# Side-chain swaps in a minibinder against a VapC family toxin

## The starting design

The starting design was a helical minibinder of 64 residues, and the modelling could not place it on the target with any confidence. That target was a VapC family toxin from a type II toxin-antitoxin system of Bacteroidota, possibly a single domain of the protein. All structures and binding effects described here are computed estimates that only experiments could confirm.

Target sequence: MILLDTNILIEIIRKNGEIIRKCDDLGTSNLAISSITRYEFLLGSRDKKSFTDNLRFVGKFQTIPINEEIDMVFSHLCEKYALSHRPSIPDILIAATVLHHAYLLYTLNTRDFRFIPDIQFVI

Starting binder sequence: GDKELEEFRSFLRSALKDKGKSPIELFSQAFNYYVEVAKNSDFPEEFADAMWDFMEELFRSRRR

Here is the predicted structure of the unmutated complex.
């Protein structure tokens, strides 16, 4: 499974051909989003019409829930890095998800995650 | 709308009254329900409208 960041979802909506071709090459059945990414993406909707379109769009992806094990990994990462690197809460939840499940992370902002060891990125 | 839409609306009303869960948790439960019931519905816009209204109220009602 490959976990998509919010920025990838935005680029797909913007019809970025390079990103869309990459997702097709990876296989659409292999793509998933975190429940936090789904939440962020939907909250970013500007109006009811765009929310309706966005809701249909994200409903096509498998959503990976934040369970107790992911919450424990999240807490550990926060203890280790929150003061030193001040990462966003959504980013740490995404990191915890990919580390727990051993997923690949597809993001345009690999720099935001590089301080966390063992994350595997889609290149 | 159909009976599934009214059941979904009833679920959302109950979720707004549930003070024991966070807004993110409640939204996730509502979204999971939405995906299950709306994908084959004849009324997809009504389900999305209900989700929008739920999100707006959930954000307002959880002030701290």
């Amino acid at each position: 499974m490959i976990l998509l960041d919010t920025n990838i979802l935005i680029e797909i909506i913007r019809k970025n051909g390079e990103i869309i071709r990459k997702c097709d090459d990876l296989g659409t059945s292999n793509l998933a989003i975190s429940s936090i990414t789904r939440y962020e993406f939907l909250l970013g909707s500007r109006d009811k019409k765009s929310f309706t379109d966005n809701l249909r769009f994200v409903g096509k992806f498998q959503t990976i829930p934040i369970n107790e094990e992911i919450d424990m990994v999240f807490s550990h990462l926060c203890e280790k890095y929150a003061l030193s690197h001040r990462p966003s809460i959504p980013d740490i939840l995404i990191a915890a998800t990919v580390l727990h499940h051993a997923y690949l992370l597809y993001t345009l902002n690999t720099r935001d995650f590089r301080f966390i060891p063992d994350i595997q990125f889609v290149i | 709308g159909d009976k599934e839409l009214e059941e979904f609306r009833s679920f959302l009303r109950s979720a707004l009254k549930d003070k024991g869960k966070s807004p993110i948790e409640l939204f996730s439960q509502a979204f999971n329900y939405y995906v299950e019931v709306a994908k084959n519905s004849d009324f997809p816009e009504e389900f999305a409208d209900a989700m929008w209204d739920f999100m707006e109220e959930l954000f307002r009602s959880r002030r701290r």

Each trial made one or more swaps in the template, meaning the best binder so far, and was compared with it.

## The binder's second and third helices

Trial 1 made the swap Met55→Leu in helix 3, where the methionine had no assignable contacts. Predicted affinity was about the same, and the template was kept. Exchanging one hydrophobic side chain for another left the binder's position unresolved.

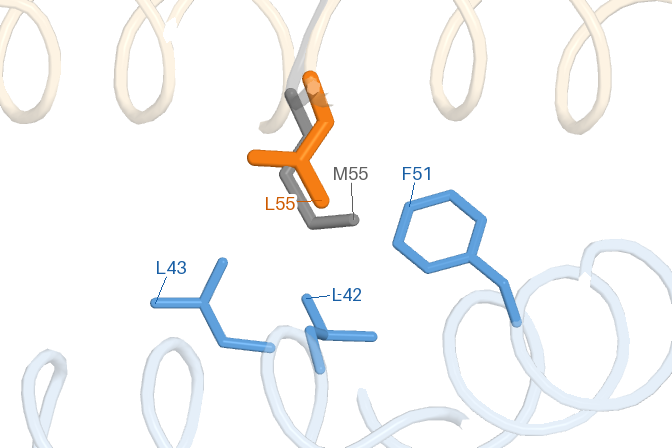
Met55→Leu near target Leu42, Leu43 and Phe51, with the old side chain in gray, the new one in orange and target residues in blue. Here and below, any dashes link polar atoms that lie close in one sampled model; the text follows the consensus of the predictions, so the two can differ.

Trial 2 introduced a negative charge into helix 2 with Asn32→Glu, again at a residue with no known partner. The variant scored level with the template and was set aside. It too lacked a reliable pose.

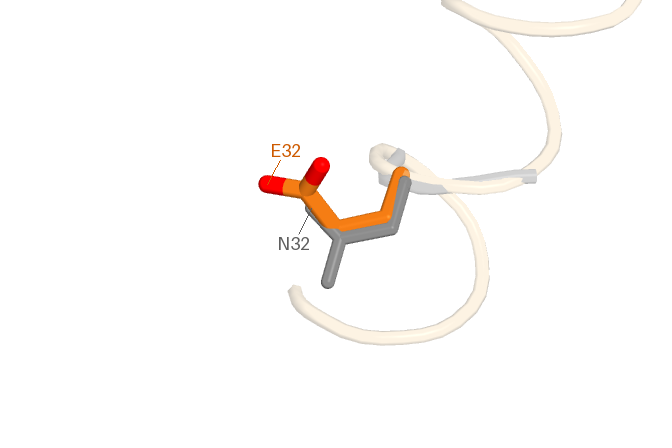
Asn32→Glu in a superposition of the two binders, with no target residue near enough to draw.

Trial 3 tested Phe59→His, toward the end of helix 3, where the phenylalanine had no defined contacts. This design came out far ahead in the prediction and became the template. The binder now had a credible pose, with His59 against target Leu43. Histidine keeps a flat ring but adds polar nitrogens, which may suit a partly exposed position better than phenylalanine does.

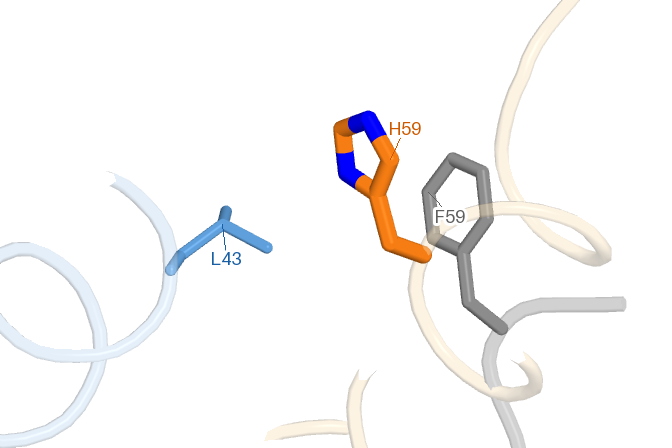
Phe59→His beside target Leu43.

In trial 4, Phe31→Tyr altered a helix 2 ring that rested on target Arg38, Leu42, Leu55 and Val58. The swap was predicted to improve binding and was carried forward. Tyr31 retained all these partners except Leu42, while binder Met51 lost touch with target Leu55. A hydroxyl might suit the polar surroundings of the arginine, but the contacts themselves did not explain the gain.

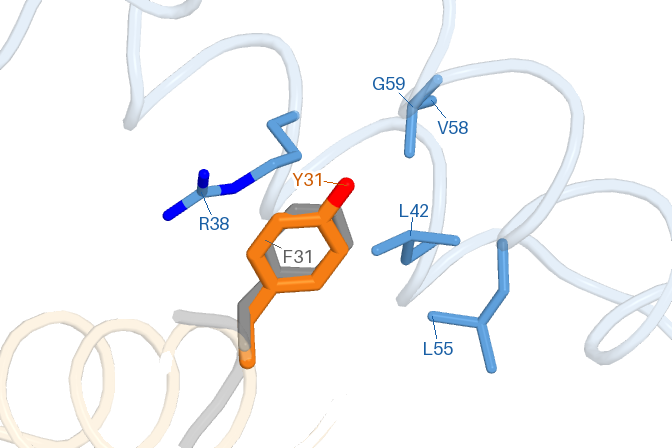
Phe31→Tyr among target Arg38, Leu42, Leu55, Val58 and Gly59.

## Around target Lys48 and Arg38

Trial 5, Asp49→Ala, removed a helix 3 carboxylate from a residue lying against target Lys48. Predicted affinity hardly moved, so the template stayed. Alanine still touched the lysine, suggesting that this contact did not depend on charge.

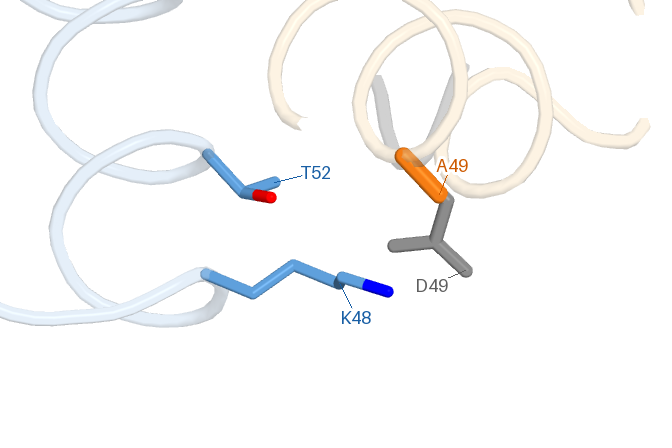
Asp49→Ala near target Lys48 and Thr52.

Trial 6 applied Phe47→Tyr to a helix 3 residue with no persistent target contact. The prediction was essentially unchanged, and the swap was not kept. Tyrosine found no steady partner either, so its hydroxyl probably had little to act on.

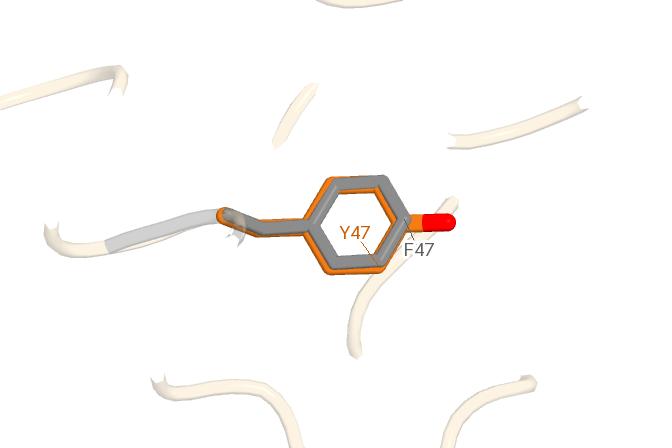
Phe47→Tyr, with no target residue within drawing range.

Trial 7 combined Asn32→Phe/Asp53→Ser. The asparagine had only grazed target Arg38, whereas the aspartate formed a salt bridge with target Lys48. The pair scored below the template and was dropped. Phe32 still only brushed the arginine, and Ser53 had no lasting contact. Either an exposed hydrophobic ring or the lost charge could have been responsible.

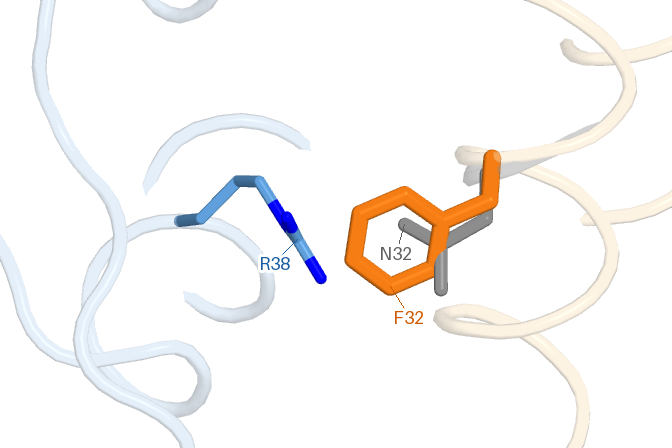
Asn32→Phe beside target Arg38.

Trial 8 used Asp53→Glu to lengthen the side chain that paired with target Lys48. Binding was expected to be much the same, and aspartate was retained. Glutamate made no steady contact, which suggested that the salt bridge itself was dispensable, at least while the position stayed acidic.

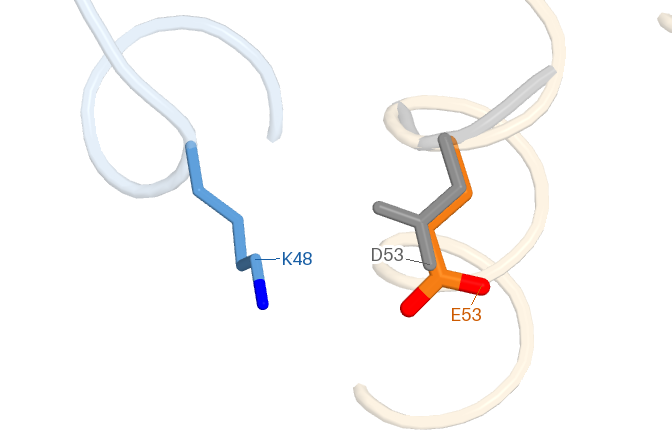
Asp53→Glu near target Lys48.

## Aromatic and hydrophobic contacts

Trial 9 replaced two aromatics with Tyr31→Leu/Trp52→Glu. The tyrosine had lain on target Arg38, Leu55 and Val58, and the helix 3 tryptophan on target Asp47, Lys48 and Phe51. Predicted affinity was far lower, and the variant was discarded. It could no longer be placed reliably. Both swaps removed broad packing surfaces, and the glutamate may also have been repelled by target Asp47, but their effects could not be separated.

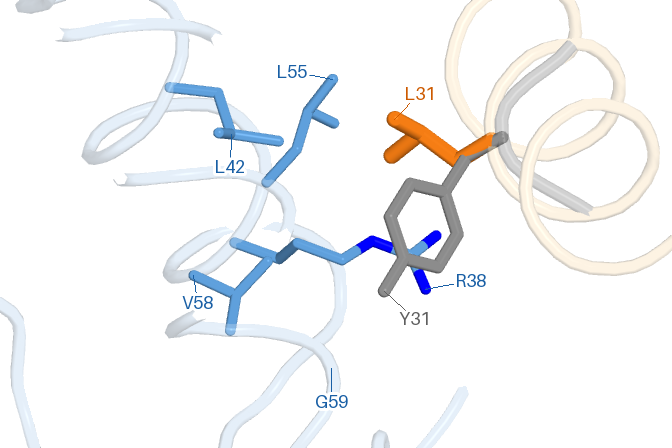
Tyr31→Leu overlaid on the template's pose, with target Arg38, Leu42, Leu55 and Val58.

Trial 10 made Phe27→Met/Tyr34→Ile in helix 2. Phe27 had contacted target Tyr39, Leu42 and Phe51, and Tyr34 had rested on target Leu55. Together the swaps were expected to help, and both entered the template. Met27 kept only target Tyr39, and Ile34 scarcely reached target Leu55.

Elsewhere, binder Pro23 gained contact with target Tyr39, while binder Phe43 settled on target Leu55 and formed a backbone hydrogen bond to target Arg56. Binder Tyr31 lost target Val58, and binder Met55 lost target Tyr39 and Leu42. Less bulk may have let the binder seat differently, though neither swap could be credited alone.

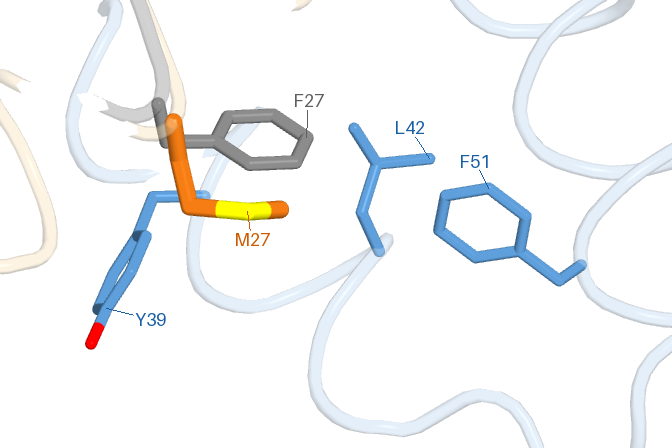
Phe27→Met among target Tyr39, Leu42 and Phe51.

Trial 11 returned to Met55→Leu, with the methionine now lying against target Leu43 and Phe51. The swap was predicted to impair binding severely and was rejected. Leucine kept target Phe51 but lost Leu43, although binder Met27 picked up target Leu42. The longer, unbranched methionine probably fitted this patch more closely. In trial 1, there had been no settled pose for the same swap to disturb.

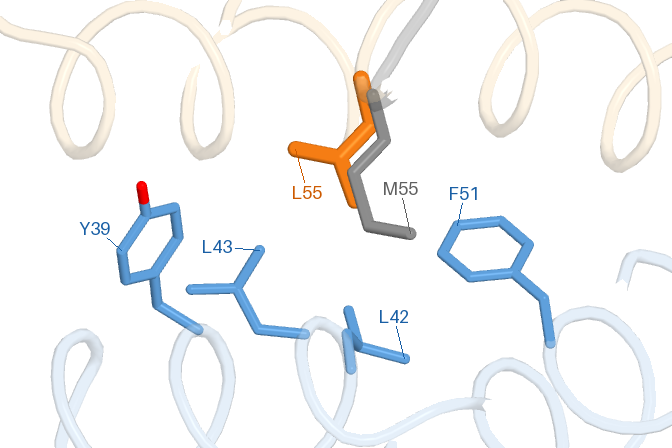
Met55→Leu among target Tyr39, Leu42, Leu43 and Phe51.

## The connecting loop and the face toward target Arg38 and Tyr39

Trial 12 tried Pro44→Ala in the loop between helices 2 and 3, where the proline had no steady partner. The variant tied with the template, which was kept. Alanine also stayed clear of the target, and the proline's rigidity appeared unnecessary.

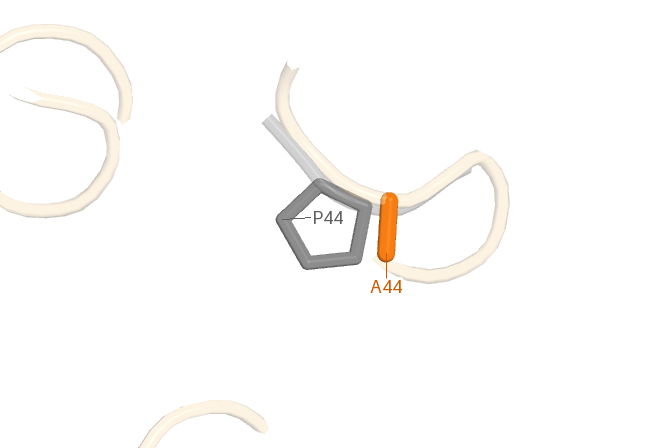
Pro44→Ala, with no target residue close enough to show.

In trial 13, Ser28→Val replaced a helix 2 residue that was hydrogen-bonded to target Arg38. The design came out behind in the prediction and was not adopted. Valine only skimmed target Ser35 and Arg38, and binder Pro23 lost target Tyr39. The likely cost was trading a small polar side chain for a branched one unable to make that hydrogen bond.

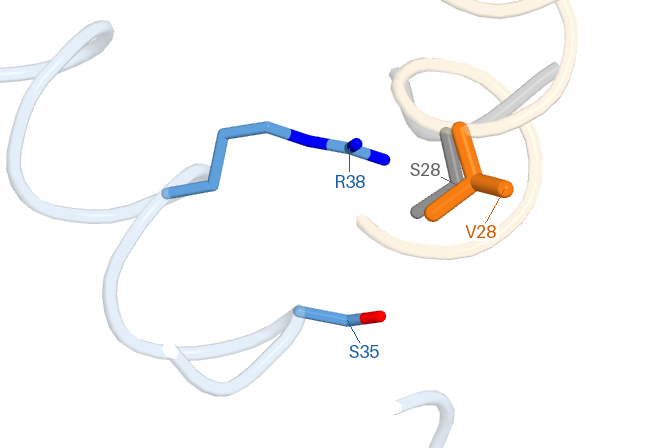
Ser28→Val next to target Ser35 and Arg38.

Trial 14 paired Ile24→Val/Met55→Leu. The helix 2 isoleucine had touched target Ile36 and Tyr39, and the methionine target Leu43 and Phe51. This variant scored far below the template and was dropped. Val24 kept its partners and added target Ser35, while Leu55 in the binder held only target Leu43. Binder Met27 gained target Leu42 and binder Tyr31 regained target Val58, but binder His59 lost its packing on target Tyr39. Given trial 11, Met55→Leu could have accounted for the decline.

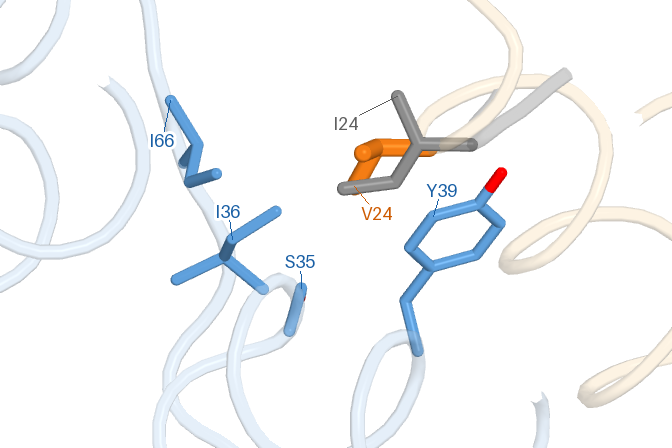
Ile24→Val near target Ser35, Ile36, Tyr39 and Ile66.

## The two ends of the interface

Trial 15, Trp52→Ala, removed the ring that spread across target Ser45, Asp47, Lys48 and Phe51. Predicted affinity fell sharply, so tryptophan stayed. The variant had no dependable pose. As a lone swap, it pointed to the indole as an anchor across the target's loop and adjoining helix.

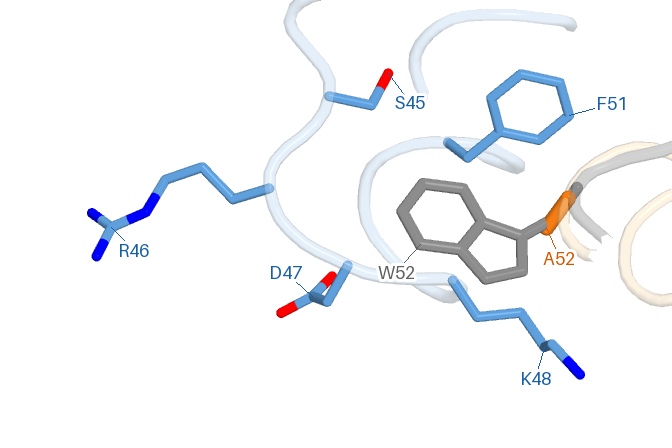
Trp52→Ala overlaid on the template's pose, with target Ser45, Arg46, Asp47, Lys48 and Phe51.

Trial 16 introduced Pro23→Ala/Ser28→Asp. The proline had rested on target Tyr39, and the serine had hydrogen-bonded to target Arg38. The combination was expected to hurt and was not carried forward. Ala23 still touched target Tyr39, and Asp28 formed a salt bridge with target Arg38 and a hydrogen bond to target Ser35. Binder Met27 added target Leu42, while binder Tyr31 reached target Val58 and hydrogen-bonded to the backbone of target Gly59. These added contacts did not explain the result, although burying a charge or losing the proline might have carried a cost.

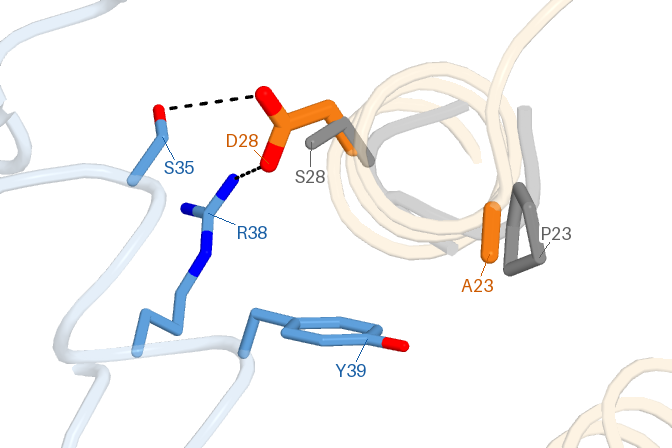
Ser28→Asp and Pro23→Ala near target Ser35, Arg38 and Tyr39.

Trial 17 made Ser28→Leu/Asp53→Gly, replacing the hydrogen-bond partner of target Arg38 and the salt-bridge partner of target Lys48. It came out far behind in the prediction and was discarded. The binder's placement became uncertain. Leucine may have crowded a site suited to serine, and glycine may have destabilized helix 3, but neither was tested alone.

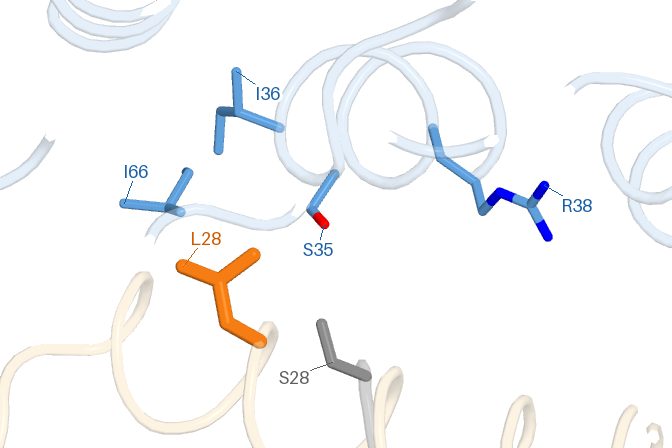
Ser28→Leu near target Ser35, Ile36, Arg38 and Ile66.

Trial 18 tested Ile24→His/Asp42→Asn. The isoleucine lay on target Ile36 and Tyr39, and the loop aspartate just reached target Arg56. Predicted binding was comparable, leaving the template in place. His24 kept both partners and also packed against and hydrogen-bonded to target Ser35. Asn42 remained marginal, and binder Tyr31 regained target Val58. Position 24 seemed to tolerate a polar ring, though the extra contacts brought no net gain.

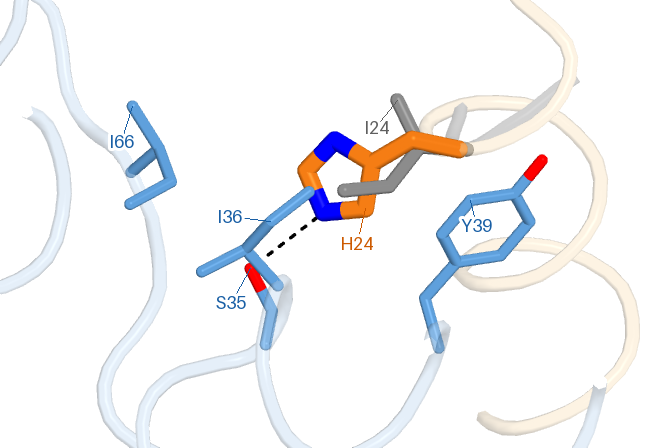
Ile24→His among target Ser35, Ile36, Tyr39 and Ile66.

Trial 19 combined Ile24→Met/Trp52→His, changing the residue on target Ile36 and Tyr39 and the ring over target Ser45, Asp47, Lys48 and Phe51. The swaps were predicted to impair binding greatly and were rejected. The binder took a different pose, with Met24 on target Ile66, Asp71 and Leu93, and His52 touching and hydrogen-bonding to target Glu40. In light of trial 15, the smaller ring probably could not hold the original site, though Met24 may have contributed.

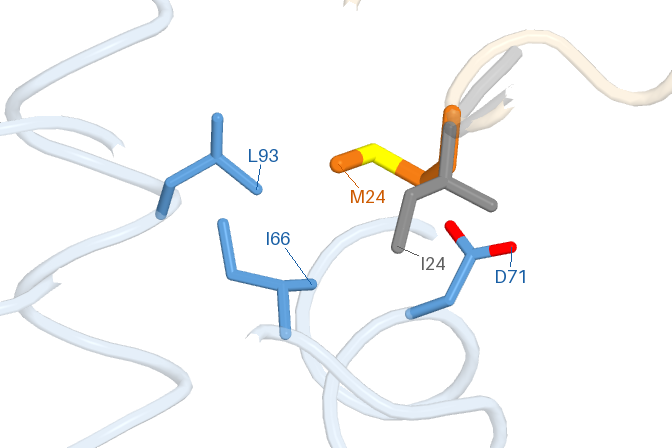
Ile24→Met with the two binders superimposed, near target Ile66, Asp71 and Leu93.

## The resulting design and the target's preferences

The best design was the template from trial 10, carrying Phe27→Met/Phe31→Tyr/Tyr34→Ile/Phe59→His. It scored far above the starting design and had a confidently modelled interface.

Final binder sequence: GDKELEEFRSFLRSALKDKGKSPIELMSQAYNYIVEVAKNSDFPEEFADAMWDFMEELHRSRRR

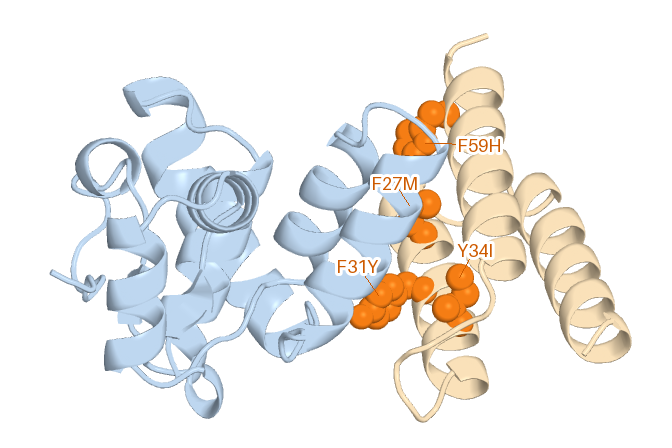
The final complex, with the target in pale blue, the binder in pale orange and side chains that differ from the start as orange spheres.

On binder helix 3, the predictions favored tryptophan at 52 over target Ser45, Asp47, Lys48 and Phe51, and flexible methionine at 55 against target Leu43 and Phe51. Histidine was preferred to phenylalanine at 59, where it ultimately packed on target Leu43 and Tyr39 and hydrogen-bonded to the latter. Binder Met51, never varied, lay on target Phe51 and Leu55.

On helix 2, they favored small, polar serine at 28 and tyrosine at 31, both facing target Arg38, with the tyrosine also on target Leu55. Methionine at 27 and isoleucine at 34 were preferred, as a pair, to the original aromatics. Binder Pro23, Ile24 and Met27 gathered around target Tyr39, while binder Phe43 in the loop met target Leu55 and Arg56. Binder positions 44, 47 and 49 tolerated the swaps tried, and position 53 accepted either acidic residue.

The predictions argued against shrinking binder Trp52, putting leucine at 55 or making position 28 hydrophobic. Extra hydrogen bonds and salt bridges did not reliably raise predicted affinity, and the modelled interface appeared to depend more on well-fitted side chains across the target's surface from Tyr39 to Leu55.